The target is a STAS domain-containing protein from Streptomyces: MTKSAEFAEDGIPQGFVASGAHTYKSRGVATVTRDLSAPPDTWLLVVRGEFDRDTLPCLRAALDDAYAADAERIALDLSGVTFGDSSFLNELLEAHGHPGQLVLVGPFTGQIRRLFELTGTDQVLALAADRADAGLARHPG

The starting antibody Fv, numbered sequentially along each chain: VH: EVQLVQSGGDLVQPGGSLRLSCAVSGFDVDEFMMTWVRQAPGRGLEWVSLILNELVIHYADSVKGRFTISRDNSKNTLYLQMNSLRVEDTAVYYCARLPNDLTPEKDDDYWGQGTLVTVSS VL: DIQMTQSPSALSASVGDRVTITCQASQDVDKYVNWYQQKPGKAPKLLIYDADNLDTGVPSRFSGGGSGTDFTFTISSLQPEDIATYYCHQIYRQPLTFGQGTKVELK

The two are predicted to dock like this:
Amino acid sequence: MTKSAEFAEDGIPQGFVASGAHTYKSRGVATVTRDLSAPPDTWLLVVRGEFDRDTLPCLRAALDDAYAADAERIALDLSGVTFGDSSFLNELLEAHGHPGQLVLVGPFTGQIRRLFELTGTDQVLALAADRADAGLARHPG
Amino acid sequence: EVQLVQSGGDLVQPGGSLRLSCAVSGFDVDEFMMTWVRQAPGRGLEWVSLILNELVIHYADSVKGRFTISRDNSKNTLYLQMNSLRVEDTAVYYCARLPNDLTPEKDDDYWGQGTLVTVSS
Amino acid sequence: DIQMTQSPSALSASVGDRVTITCQASQDVDKYVNWYQQKPGKAPKLLIYDADNLDTGVPSRFSGGGSGTDFTFTISSLQPEDIATYYCHQIYRQPLTFGQGTKVELK
């Protein structure tokens, strides 16, 4: 099974973050990249783009790999997410239900903050204002 | 064509129970945030409850613990189970799909025709 | 809970008049305020969504504006069919509260 042809399908890929990281792409502008700079017990997944039923497969694939690896902690950096609908939210809630810790890392866009406020899921999901608040190293920038 | 057809309204005594139904055609009830809104006679609109899925269900404080929103996806139907009814629950109850950006496509609102619940001794 | 304070509670106007209704949220709701029209015995009907967007098929004499906490709804030239009660509704955060309504009547 290969993934290489799908990276070039839309032209220039969005959201590539770190060399050596696993990158998961859905059609359009949605990407997830595993950032290997995180501590060994943590899967840091950098999530970028717009997420709905059609683009969600890249996020689901990245999460499934983290589950298969028995990750003690998954950190989803959502600072690059510009839109999320109810299917995106449902995926986050399913991830919350898996063994281990899940933290969502901001800063969050206004649309993502409103998604949490409207549904009250900020009372269920663990949110960190940024990588520093989550205890993670920041990229030099 | 979208339709929300309501049933189950009745006259009940205080402390009684009633289940309202909202049969949906034209869209799948499990893909959208669904709501109940009520309007007491001569009064304004009051939000009662919402459901997006099993993990996202909310109620107005005035009905919390007494009312339960649910849906049956095989019948494409939304329900409101109302227990321990009080006189102040007397209202026309509407089911609705309200416009929001929780779906990939911006839609109109859709409302049921309303059903009257009267709670009286 | 976010309170929606709507003003006035009632008004009388003549055909052709400009009608303005205001709604104030007790907390910042961004642009997530909708405006509904309700006629006696009928379900509410959406006119304006997200503060200033006209719903499909709604006449252009209806408009909305504002963001944050202060919102306006305007009928530029009142028509006889616009006689109804109007509600603002915040959809920013549950509980999804309505204003108390504004009854618009002909003079």

All structures here are computed, and every gain, loss or tie in binding is a prediction rather than a measurement.

Q: What happens with heavy-chain L52H, N53S and L102A plus light-chain L96V?

A: The variant scores below the parent sequence, here the starting design. Heavy-chain Leu102 in CDR-H3 rests against target Leu115 and Leu118, whereas alanine reaches neither, and light-chain Val96 only grazes target Leu118. Heavy-chain Ser53 keeps the hydrogen bond to target Asn90, and His52 adds target Thr119. Lost hydrophobic contact is a plausible cause, though the pose also shifts.

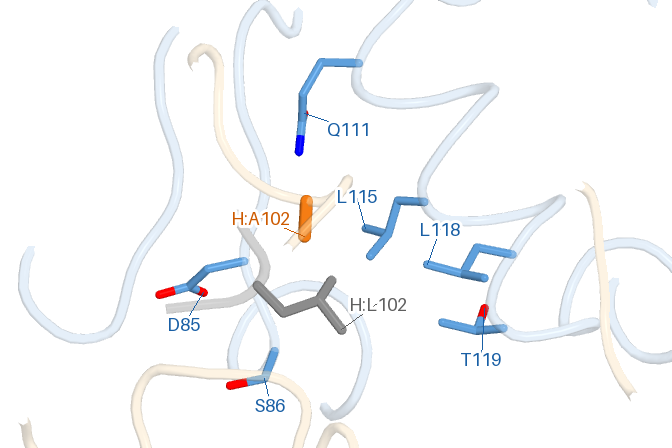
Heavy-chain L102A near target Leu115 and Leu118, with the old side chain gray, the new one orange and target residues blue. These views use one predicted model apiece and draw its polar contacts as dashes; the text goes by what most predictions agree on, which may be fewer bonds.

Q: How does light-chain Y92F fare?

A: It scores level with the parent sequence, which stays. This CDR-L3 ring still lies against target Arg114 and Glu117, and its backbone still bonds to target Leu118, so the hydroxyl seems dispensable.

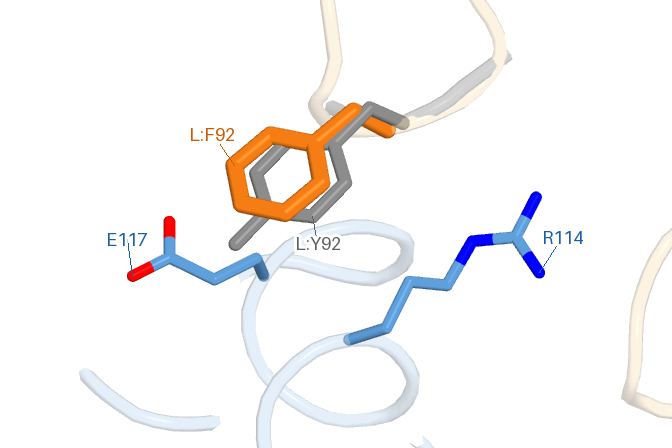
Light-chain Y92F beside target Arg114 and Glu117.

Q: What about heavy-chain M33L?

A: This replacement scores above the parent sequence and is carried forward. Methionine at this CDR-H1 position makes no lasting target contact, while leucine meets target Leu118. The branched side chain probably helps bury that hydrophobic residue.

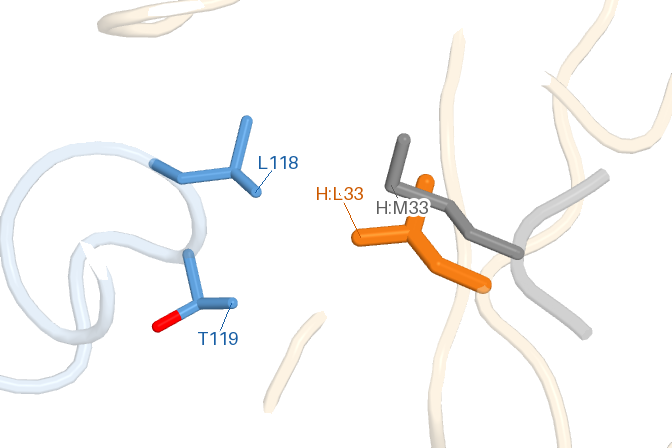
Heavy-chain M33L with target Leu118 and Thr119.

Q: What does heavy-chain N100T do?

A: It scores below the parent sequence and is set aside. In CDR-H3, asparagine only brushes target Arg114 and Leu118, while threonine settles against Leu118. Meanwhile light-chain Tyr92 trades its packing on target Arg114 for a hydrogen bond to target Glu117. These contacts do not clearly explain the drop.

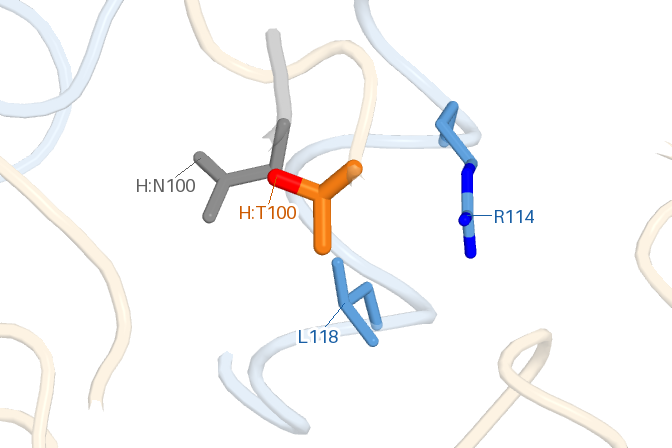
Heavy-chain N100T near target Arg114 and Leu118.

Q: And heavy-chain N53L, N100T and P104R together?

A: The trio scores above the parent sequence, and all three are kept. In CDR-H2, Leu53 exchanges a hydrogen bond to target Asn90 for packing on target Leu89 and Asn90. Thr100 again meets target Leu118. In CDR-H3, where proline had no stable contact, Arg104 forms salt bridges with target Glu50 and Asp52 and lies against target Phe83. Since N100T lost alone, its companions probably supply the gain, but this round cannot separate them.

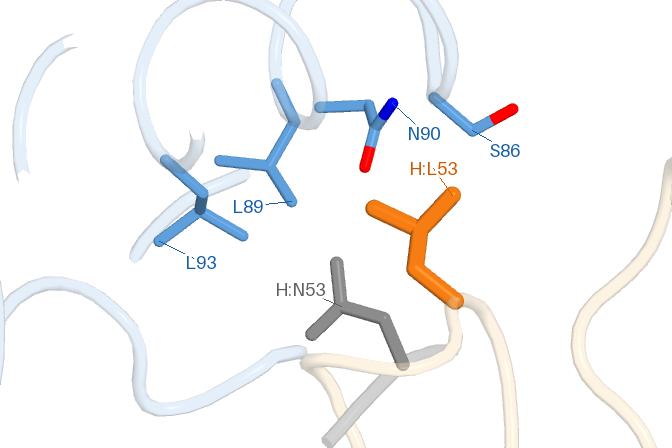
Heavy-chain N53L among target Ser86, Leu89, Asn90 and Leu93.

Q: What comes of heavy-chain E31R, P99K and T100S?

A: They score far below the parent sequence. Arginine at CDR-H1 position 31 removes glutamate's salt bridge with target Arg53, and serine, lacking threonine's methyl group, lets go of target Leu118. Neither residue at position 99 holds a target contact. Either loss could contribute.

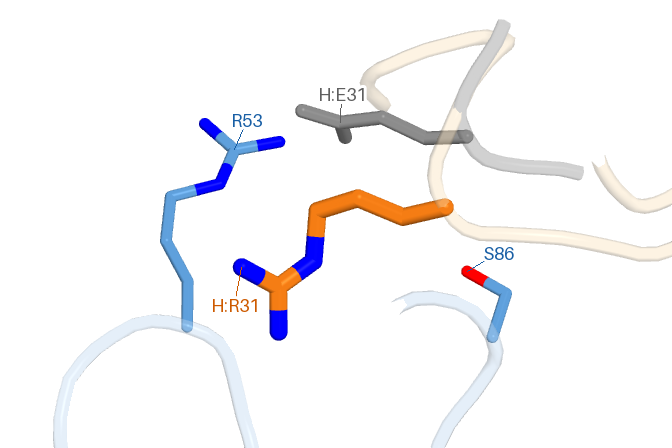
Heavy-chain E31R near target Arg53 and Ser86.

Q: How does light-chain Y92L compare?

A: The two score about the same, so tyrosine stays. Leucine loses hydrogen bonds to target Glu117 and Leu118, but still leans on Glu117 and bonds to target Arg114 through its backbone. Light-chain Arg93 gains a salt bridge with target Glu117, which may compensate.

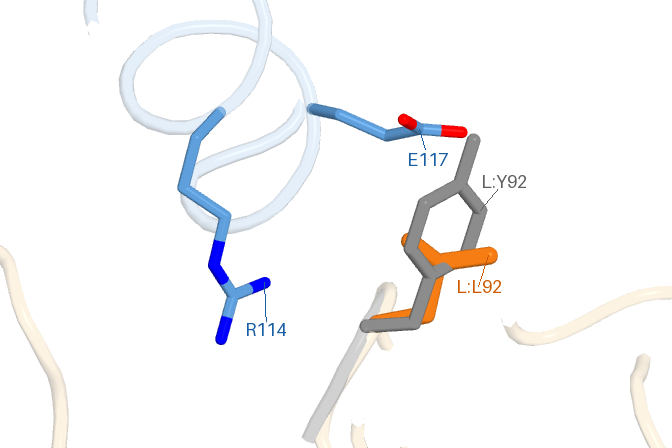
Light-chain Y92L beside target Arg114 and Glu117.

Q: What follows from heavy-chain L52F, L55M and L102Y with light-chain I91F?

A: This set scores far below the parent sequence. Heavy-chain Phe52 adds target Leu89 and Thr119, Met55 stays on target Leu93, and light-chain Phe91 reaches target Leu118. However, the pose moves, heavy-chain Tyr102 abandons target Leu115 and Leu118, and heavy-chain Asp101 loses its salt bridge to target Arg114. Three new rings may be more than this surface accommodates.

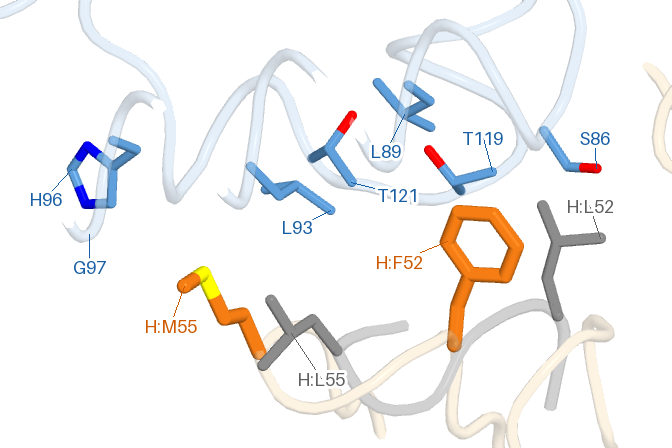
Heavy-chain L52F and L55M near target Ser86, Leu89, Leu93 and Thr119.

Q: What is the effect of light-chain I91L?

A: The design scores below the parent sequence. This CDR-L3 residue keeps its backbone hydrogen bond to target Arg114, but neighbouring Tyr92 loses its bonds to target Arg114 and Glu117. Isoleucine's branching close to the backbone may help position the loop.

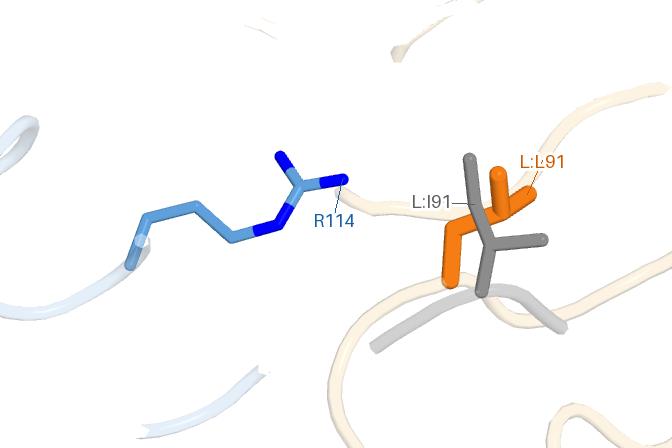
Light-chain I91L next to target Arg114.

Q: Where does heavy-chain L53F land?

A: It scores below the parent sequence. The ring touches target Ser86 and Asn90 but gives up target Leu89, so it may fit this helix face less well than leucine.

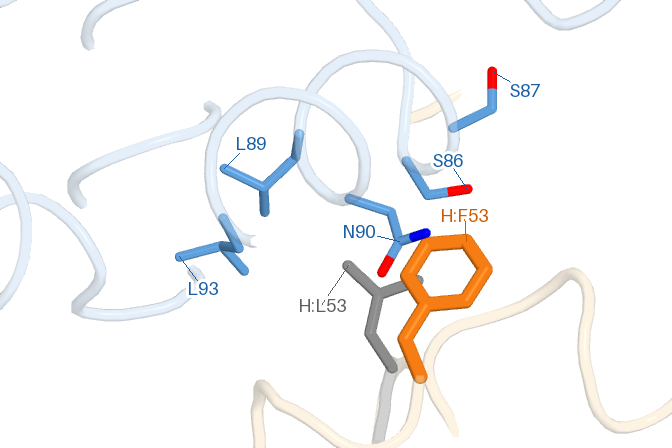
Heavy-chain L53F with target Ser86, Leu89 and Asn90.

Q: How do heavy-chain E31R, L53N, L55R and P99K perform?

A: Together they score below the parent sequence. Arg31 again forfeits the salt bridge to target Arg53, and Asn53 leaves target Leu89 while bonding to the backbone of target Ser86. In CDR-H2, Arg55 keeps leucine's contact with target Leu93 and adds target Asn90 and Glu94. Lys99 finds no partner. The losses apparently outweigh these additions.

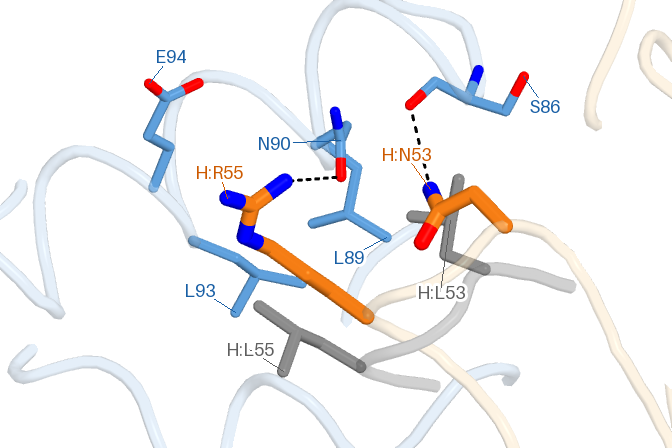
Heavy-chain L53N and L55R along target Ser86, Leu89, Asn90, Leu93 and Glu94.

Q: What if heavy-chain E31R, L55R and P99K come with D101G?

A: This combination scores above the parent sequence and replaces it. Arg55 lies along target Leu93 and Glu94 and hydrogen-bonds to the Leu93 backbone. Gly101 in CDR-H3 surrenders the salt bridge to target Arg114, but Leu102 now contacts that arginine, and light-chain Leu96 meets target Leu118. Heavy-chain Arg31 sits near the like-charged target Arg53, Lys99 stays unengaged, and Arg104 loses target Asp52.

Compared with the previous round, the differences are retaining Leu53 and introducing Gly101, so one or both matter. Glycine may let the loop settle differently.

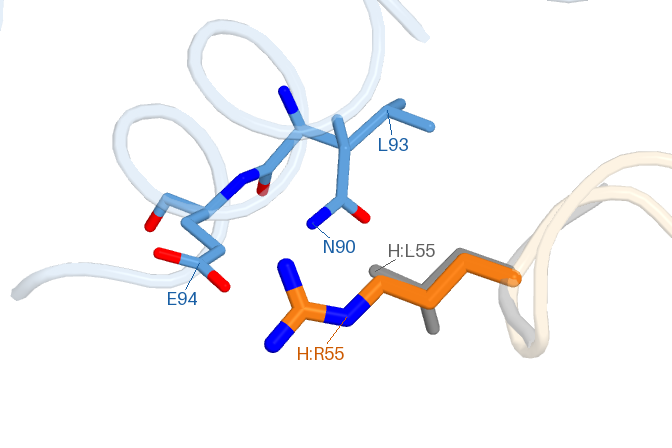
Heavy-chain L55R beside target Asn90, Leu93 and Glu94.

Q: What results from heavy-chain L102Y and R104I with light-chain Y92V?

A: The variant scores far below the parent sequence. Heavy-chain Tyr102 holds target Leu115 and Leu118 this time but loses target Arg114. Ile104 still touches target Phe83 but cannot form a salt bridge with target Glu50. Light-chain Val92 no longer reaches target Glu117. With three contacts weakened at once, no single replacement can be blamed.

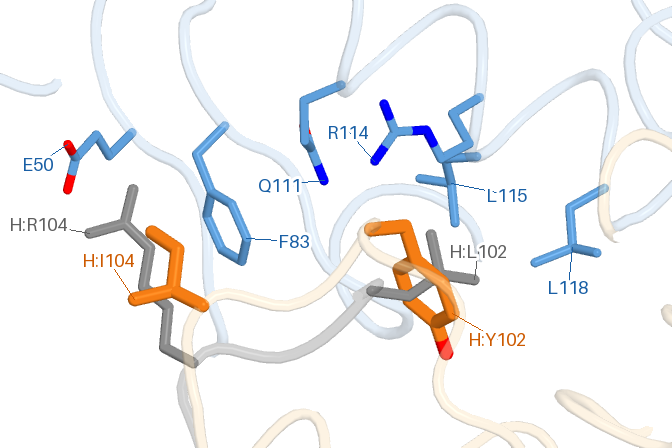
Heavy-chain L102Y and R104I with target Glu50, Phe83, Arg114, Leu115 and Leu118.

Q: How about heavy-chain V56I with light-chain Y32F and I91R?

A: These score far below the parent sequence. In CDR-H2, Ile56 extends beyond target Thr119 to Leu89, Leu93 and Thr121, while heavy-chain Leu53 loses target Leu89. Light-chain Phe32 in CDR-L1 and Arg91 preserve their contacts with target Arg114. Placing a positive charge near that arginine may be costly, but the contacts leave so large a drop unexplained.

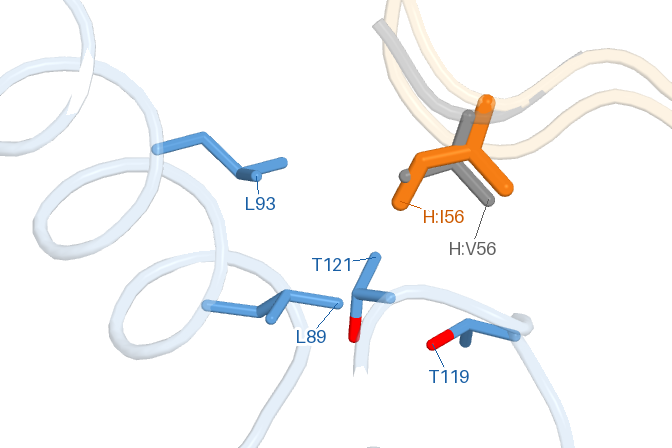
Heavy-chain V56I among target Leu89, Leu93, Thr119 and Thr121.

Q: What does heavy-chain L53I do?

A: It scores on a par with the parent sequence, and leucine is retained. Isoleucine keeps target Asn90 but loses target Ser86 and Leu89. The Leu89 contact alone therefore cannot account for leucine's advantage over phenylalanine; a compact aliphatic shape may matter more.

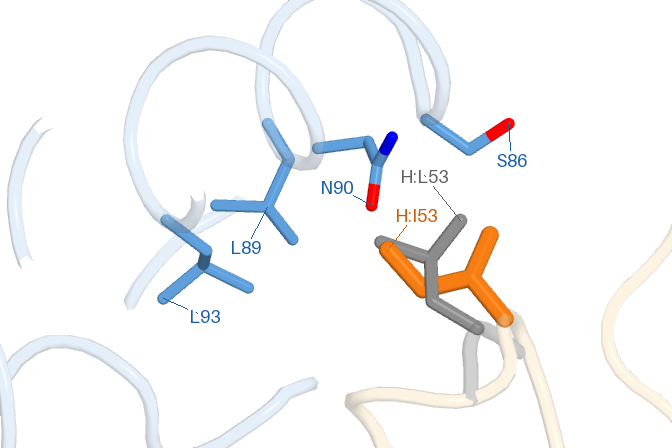
Heavy-chain L53I near target Ser86, Leu89 and Asn90.

The best design comes from round 12 and scores far above the start in predicted binding. It carries heavy-chain E31R, M33L, N53L, L55R, P99K, N100T, D101G and P104R, with the light chain unchanged: VH: EVQLVQSGGDLVQPGGSLRLSCAVSGFDVDRFLMTWVRQAPGRGLEWVSLILLERVIHYADSVKGRFTISRDNSKNTLYLQMNSLRVEDTAVYYCARLKTGLTREKDDDYWGQGTLVTVSS VL: DIQMTQSPSALSASVGDRVTITCQASQDVDKYVNWYQQKPGKAPKLLIYDADNLDTGVPSRFSGGGSGTDFTFTISSLQPEDIATYYCHQIYRQPLTFGQGTKVELK

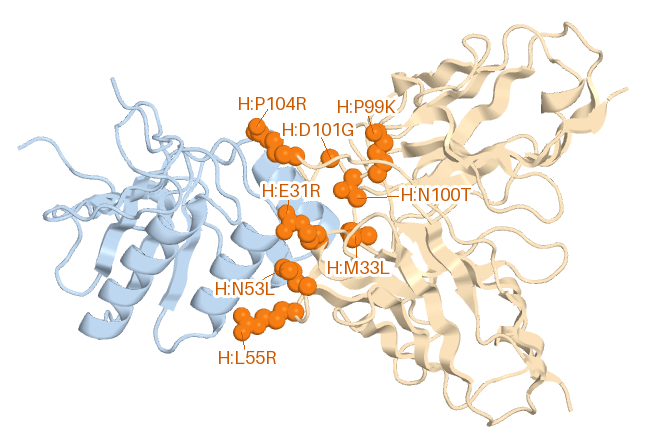
The final complex, with the target pale blue, the binder pale orange and side chains that differ from the start as orange spheres.

The predictions favor surrounding target Leu118 with moderately sized nonpolar side chains: leucines at heavy-chain 33 and 102 and light-chain 96. Only M33L shows a gain on its own. Along target Ser86, Leu89 and Asn90, heavy-chain 53 suits leucine or isoleucine. Arginines at heavy-chain 55 and 104 pair a long hydrocarbon stem with a charged tip, matching target Leu93 and Glu94 at one site and Phe83 and Glu50 at the other, although neither was tested alone.

Around target Arg114 and Glu117, the predictions favor isoleucine at light-chain 91 and tolerate tyrosine, phenylalanine or leucine at 92. They argue against phenylalanine at heavy-chain 53 and, less certainly because other replacements came along, alanine or tyrosine at heavy-chain 102 and large side chains at light-chain 91. Extra contacts alone do not ensure better predicted binding.